# Nanobody mutations at a mixed polar and hydrophobic site on a nuclease

The site posed a problem of mixed chemistry: charged side chains and exposed loop backbone lay beside aromatic and aliphatic residues on β-strands. Covering such a surface displaces water from polar and nonpolar groups alike. The target was a Phage-Barnase-EndoU-ColicinE5/D-RelE like nuclease 2 domain-containing protein from Candidatus Nomurabacteria, and the binder was a 118-residue nanobody.

Target sequence: MTSMFDSKNCCLITKNYNGKPTVFTKKQFDLKSKQRPELREKGILDRIKATVEKPSFIYEDYTDRKNRFAYYLYEYKINGKIRYMKVVLVYKKNYLFIITAFRPDYVKERNKTKLLYGTDIE

Starting nanobody: EVQLQASGGGLVQPGGSLRLSCAASGITVSDYYMSWYRQAPGKQREVVATILPNGDTFYQDSVEGRFTISRDMAKNTVYLQMNSLKPEDTAVYFCNAYRRRGGRSNYWGQGTQVTVSS

Folding the sequences together gives this model.
Amino acid sequence: MTSMFDSKNCCLITKNYNGKPTVFTKKQFDLKSKQRPELREKGILDRIKATVEKPSFIYEDYTDRKNRFAYYLYEYKINGKIRYMKVVLVYKKNYLFIITAFRPDYVKERNKTKLLYGTDIE
Amino acid sequence: EVQLQASGGGLVQPGGSLRLSCAASGITVSDYYMSWYRQAPGKQREVVATILPNGDTFYQDSVEGRFTISRDMAKNTVYLQMNSLKPEDTAVYFCNAYRRRGGRSNYWGQGTQVTVSS
């Protein structure tokens, strides 16, 4: 299982804040980069890595899909608005699979789904 | 109709252990996100640990490795085993049951006090 997730097939291999193996496959990254201009940014994989390893908070994903969660990392505040990196993951039995990442305009899950980790200041 | 009865709190020395219990009636614990929250005086209530219907768990970083959430299906009860307790773990602990599917449900139990003091 773990050998299927190496640098040949993955653009990011890391561990989440609990030490679970977490991957972003090249196939998924390429697919999502068409939709998310953030995925074409220089250094984006380092930001995604940081979000997975040390999230500020985690919500159940807005879409009501099973085992899907939204990791948020505080980045900065501009014009009174707080900006986060958001990484959406699926929890598999033995590893986490990154679906997408972007910088949303707001925390979509706030007051809509369950907060599972950390503190959301809003 | 739904009741979550939390118990097992108390006074304990730093480094000690406690086990909290949350006995549920009116729901089946394996159908819900079952969580323990805590609230210290003057602070916001925060999630400490959650067990999902499929058995996956989430822990706050400050308790990872020290606290374990579990459940007993036969007793319809959720537990929080708290080891290596620290003064900063002092809080009122609350059991919570959450389910989004089938109409959103969010049930809270009464709190149980945990005090860690030398």

All structures and binding effects described here were computed, and none was measured experimentally. Each variant was compared with the template, the best design at that point. Numbering is sequential along each chain and follows no antibody scheme.

## CDR3 and the target's charged residues

The first variant, Y98I, ranked far lower than the starting design. In CDR3, Y98 had donated a hydrogen bond to target E60 and rested against target K114. The variant could not be placed reliably, plausibly because isoleucine has neither the hydroxyl nor the reach of tyrosine.

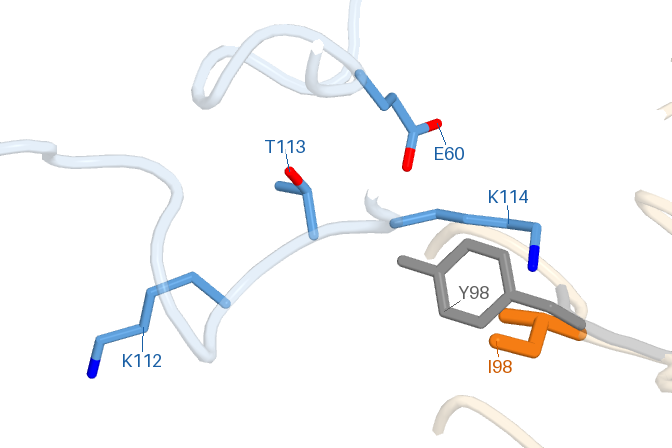
Y98I overlaid on the template's pose, with the old side chain in gray, the new one in orange and target E60, K112, T113 and K114 in blue. Throughout, dashed lines are the polar contacts of just the one model drawn; the description keeps to bonds found in a majority of the models.

R100T brought a large predicted loss. This CDR3 arginine had formed a salt bridge with target D64 and hydrogen bonds to the backbone of target D61 and Y62. No dependable complex emerged with threonine, which was probably too short to reach that acidic loop.

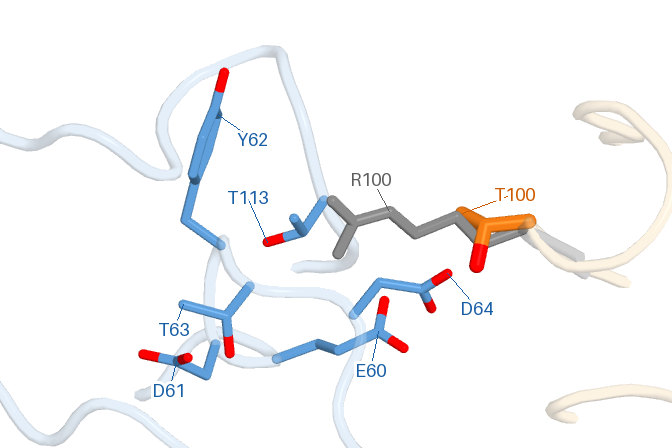
R100T overlaid on the template's pose, near target D61, Y62 and D64.

## The strand surface and neighboring loops

With F58Y in CDR2, the nanobody was expected to be a much weaker binder. F58 had nestled against target F69, Y91 and L116. Tyrosine adds only a hydroxyl, which may have been costly to bury among these hydrophobic residues, although the variant's placement was too uncertain to confirm this.

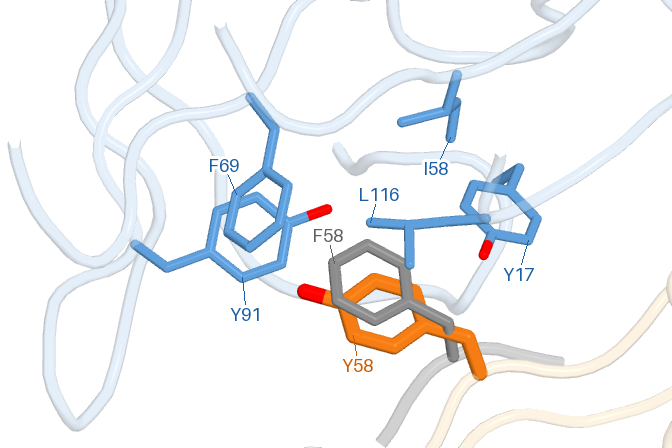
F58Y with target I58, F69, Y91 and L116.

T50E and R101G together ranked far below the template. T50 in CDR2 had lain against target L116, whereas R101 in CDR3 had only grazed target D64 and K66. A carboxylate beside leucine could be unfavorable, and glycine could loosen the loop, but the unreliable model of this double variant allowed neither to be blamed.

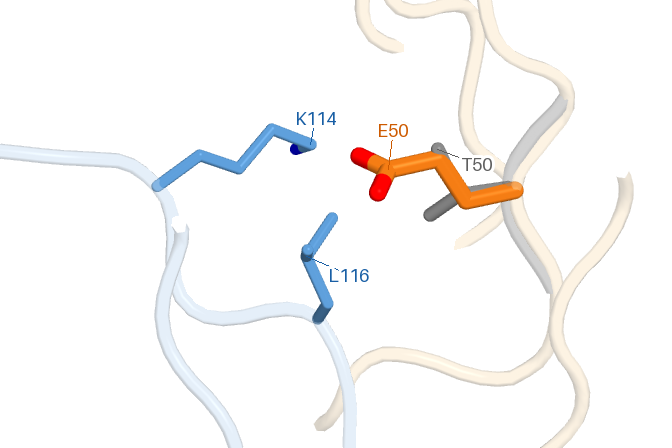
T50E overlaid on the template's pose, beside target K114 and L116.

Y33I in CDR1 produced a large predicted loss. Y33 had made a hydrogen bond to target E60 while its ring contacted target E60, K114 and L116. Isoleucine gave no well-defined binding mode, suggesting that a smaller, purely hydrophobic side chain could not fill this dual role.

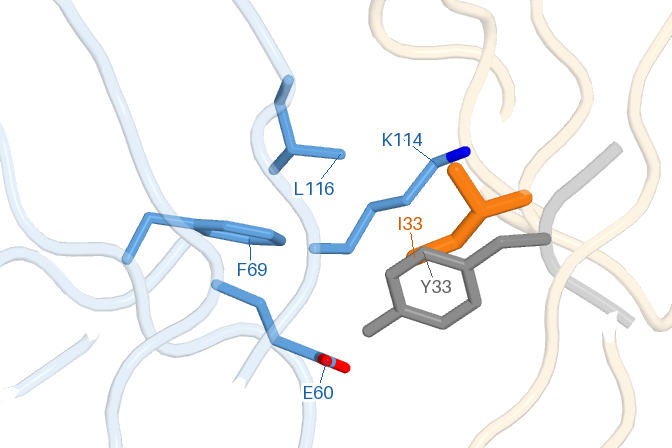
Y33I among target E60, F69, K114 and L116.

The pair R100T and R101A ranked much lower, and its position on the target was unresolved. It removed the arginine that held the target's D61–D64 loop along with its loosely engaged neighbor. Because R100T alone had already caused a large predicted loss, the result said little about R101A.

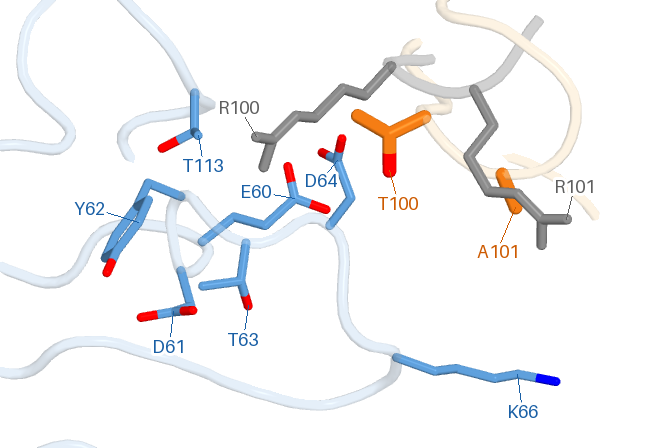
R100T and R101A near target D61, Y62, D64 and K66.

Combining D56R with Y98I gave a large predicted loss. D56 in CDR2 had made only marginal contact with target Y91, and the new side chains could not be located with confidence. Removing the tyrosine that met target E60 and K114 could account for the outcome, leaving the effect of D56R unknown.

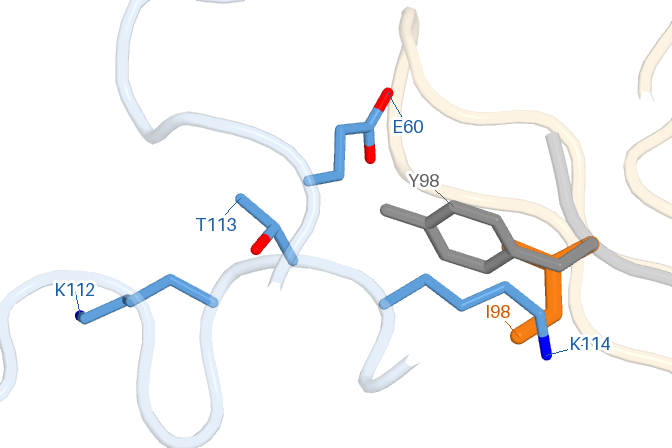
Y98I from the double variant, overlaid on the template's pose near target E60 and K114.

D56L ranked far higher than the template. Where aspartate had merely brushed target Y91, leucine settled against the rings of target F69 and Y91. The likely benefit was the exchange of a strongly hydrated charge for a nonpolar surface suited to this aromatic patch. D56L was carried forward in the new template.

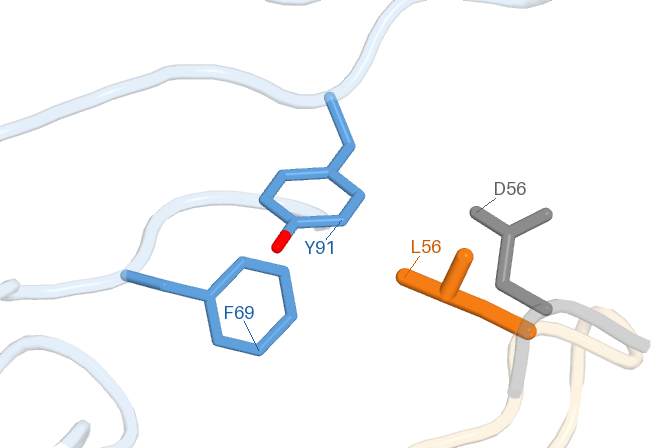
D56L beside target F69 and Y91.

## CDR3 and the surroundings of target K114

S105L with N106D yielded a predicted gain, and both mutations joined D56L in the template. Neither CDR3 position had a persistent target contact before or after. Binder Y98, however, gained packing against target E60 and T113 and a hydrogen bond to the backbone of target K114. This suggested an indirect effect on loop shape, which could not be assigned to either mutation alone.

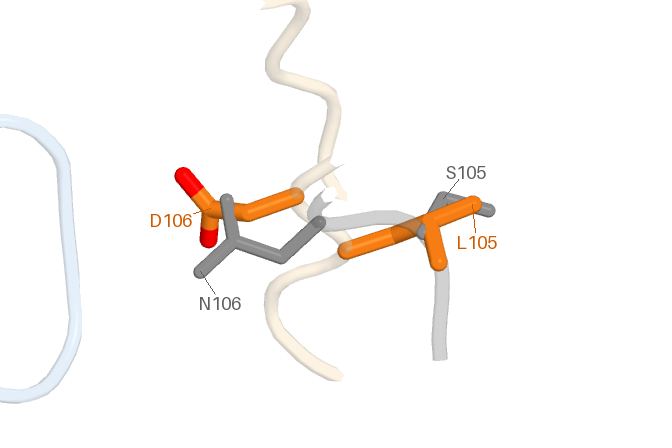
S105L and N106D, with no target residue close enough to be drawn.

Y98R was expected to be a far weaker binder than this updated template. Tyrosine had engaged target E60, T113 and K114, but arginine only skimmed target K112 and T113. Binder R100 and R104 lost backbone hydrogen bonds to target Y62 and T113, respectively, and R100 moved against the like-charged target K66. A new salt bridge from binder R101 to target D64 apparently did not offset this rearrangement.

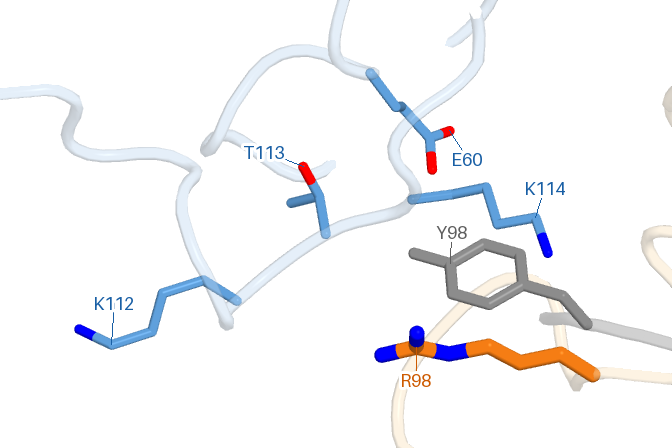
Y98R with target E60, K112, T113 and K114.

T50H led to a large predicted loss. The small CDR2 threonine had fitted against target L116, and no trustworthy arrangement was found for histidine. Together with the earlier variant containing T50E, this suggested little room for a larger polar side chain.

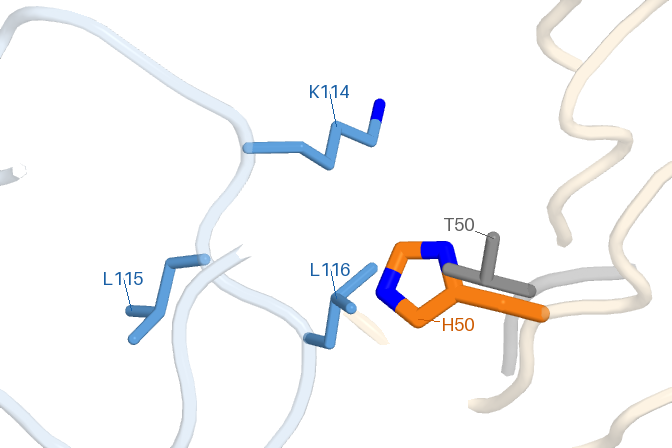
T50H beside target K114, L115 and L116.

R99D ranked far lower. Neither residue at this CDR3 position held a steady target contact, yet binder Y98 lost its packing against target E60 and T113 and its bond to the target K114 backbone. The charge reversal may have altered the loop conformation that positioned Y98.

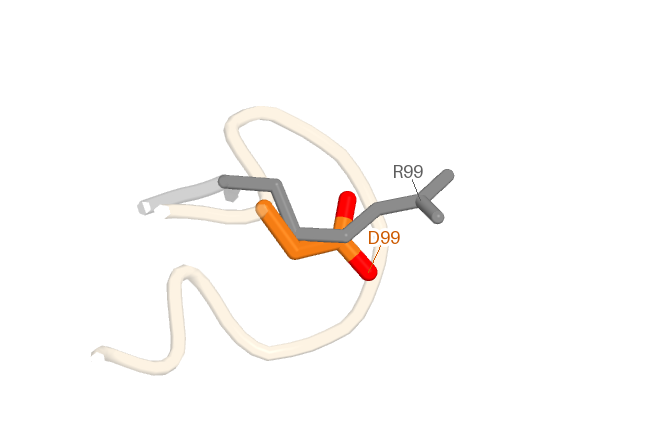
R99D, with no target residue within drawing distance.

For R100I, the prediction was a much weaker binder. In this template, R100 had formed hydrogen bonds to the backbone of target D61, Y62 and T63 and leaned on target T113. Isoleucine, like threonine before it, left the complex poorly defined, consistent with a need for arginine's length and hydrogen-bond donors.

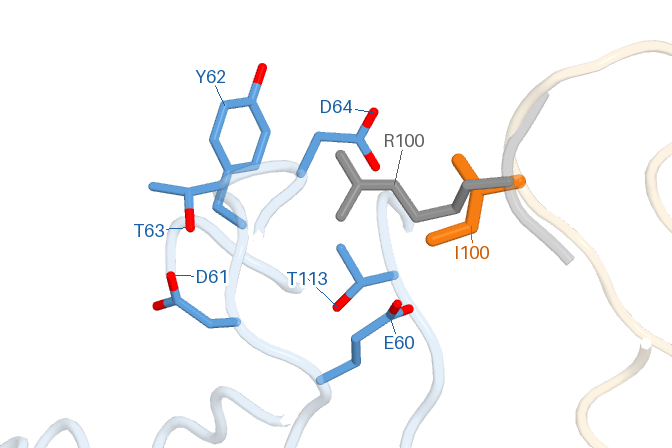
R100I overlaid on the template's pose, near target D61, Y62, T63 and T113.

## The aromatic patch and the target's T113 loop

V29I with F58P incurred a large predicted loss. V29 in CDR1 had made no lasting target contact, while F58 had sat against target I58, F69 and L116. The variant had no reliable placement. Proline removes the ring and constrains the backbone, making it the likelier cause, but neither mutation was tested separately.

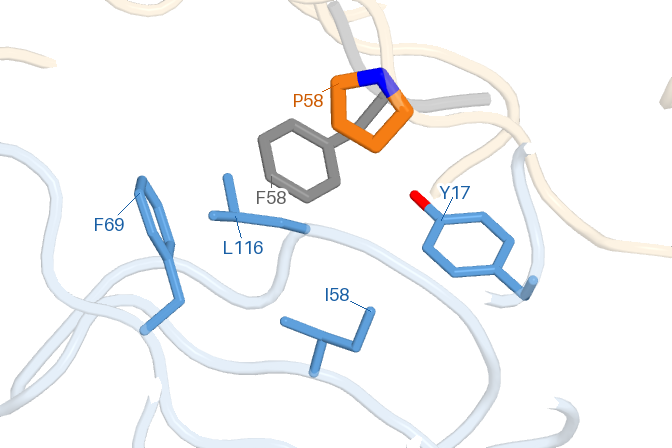
F58P with target Y17, I58, F69 and L116.

L56D combined with R99K ranked far below the template. The restored aspartate gave up packing against target F69 and Y91 and formed a salt bridge with target K20. Binder position 99 still had no steady target contact. The earlier D56L result suggested that the hydrophobic contact was worth more than this ion pair, although R99K may have contributed.

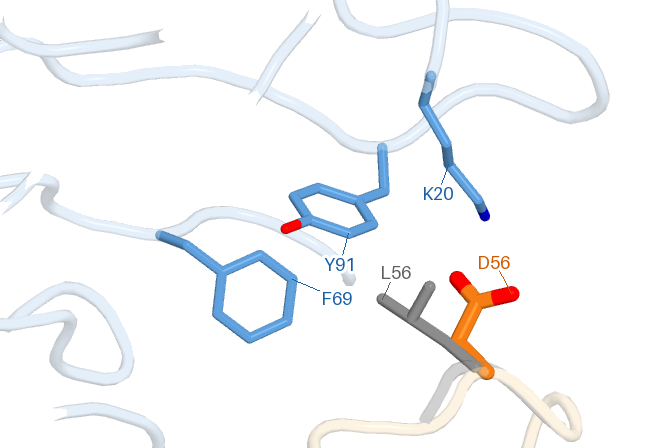
L56D near target K20, F69 and Y91.

R104Q in CDR3 was expected to bind much more weakly. Arginine had donated a hydrogen bond to the backbone of target T113, whereas the shorter, neutral glutamine scarcely reached target K112. Binder Y98 also lost its contacts with target T113 and the K114 backbone, so R104 probably helped to hold the two loops together.

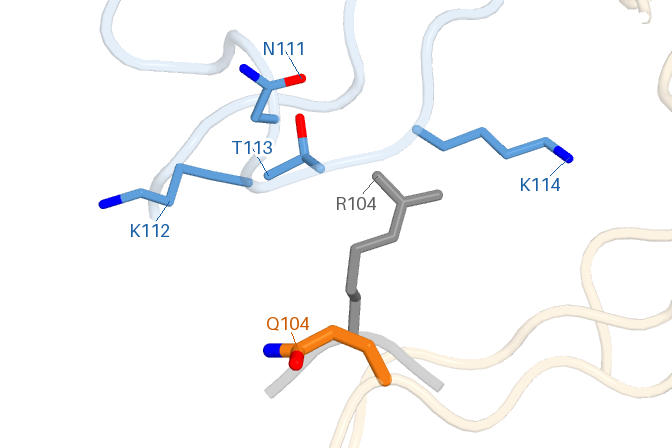
R104Q beside target N111, K112, T113 and K114.

L52F together with N96R ranked far lower. L52 in CDR2 had contacted target F69, and N96 in CDR3 had accepted a hydrogen bond from target K114. Phenylalanine might crowd the aromatic patch and arginine might repel the lysine, but the uncertain model of the pair could not distinguish these explanations.

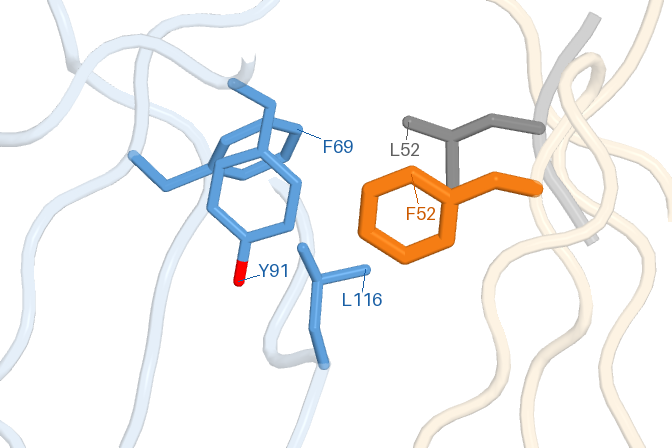
L52F with target F69, Y91 and L116.

## The whole interface

The best design carried D56L, S105L and N106D. It ranked far higher than the starting nanobody, and its interface was predicted with moderate confidence.

Final nanobody: EVQLQASGGGLVQPGGSLRLSCAASGITVSDYYMSWYRQAPGKQREVVATILPNGLTFYQDSVEGRFTISRDMAKNTVYLQMNSLKPEDTAVYFCNAYRRRGGRLDYWGQGTQVTVSS

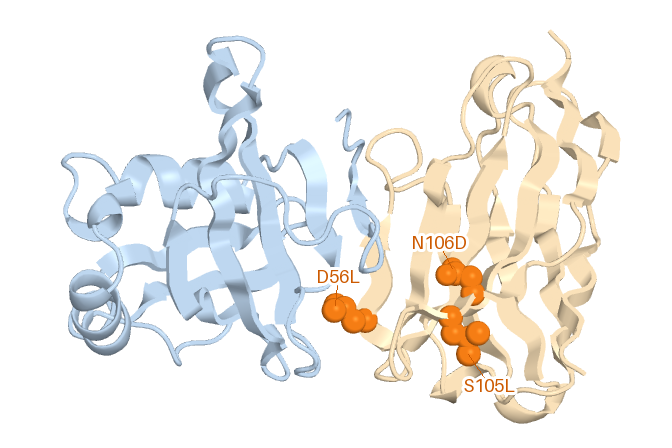
The final complex, with the target in pale blue, the binder in pale orange and the side chains that differ from the start as orange spheres.

Over the target's I58, F69, Y91 and L116, the predictions favored a closely fitted, largely nonpolar binder surface: leucine at 56, phenylalanine at 58 and a small threonine at 50, alongside L52. Aspartate at 56, an added hydroxyl at 58 and a larger polar residue at 50 were all disfavored.

On the polar side, the predictions favored binder tyrosines at 33 and 98, which combined ring packing with hydrogen bonds to target E60. The neutral binder residues S35, Y37 and N96 accepted hydrogen bonds from target K114, and long arginines at 100 and 104 reached the target's loop backbone. The changes to avoid were replacing those tyrosines with nonaromatic residues, shortening those arginines and placing aspartate at binder position 99. Even CDR3 residues without steady target contacts mattered, apparently by helping to seat Y98 against the target.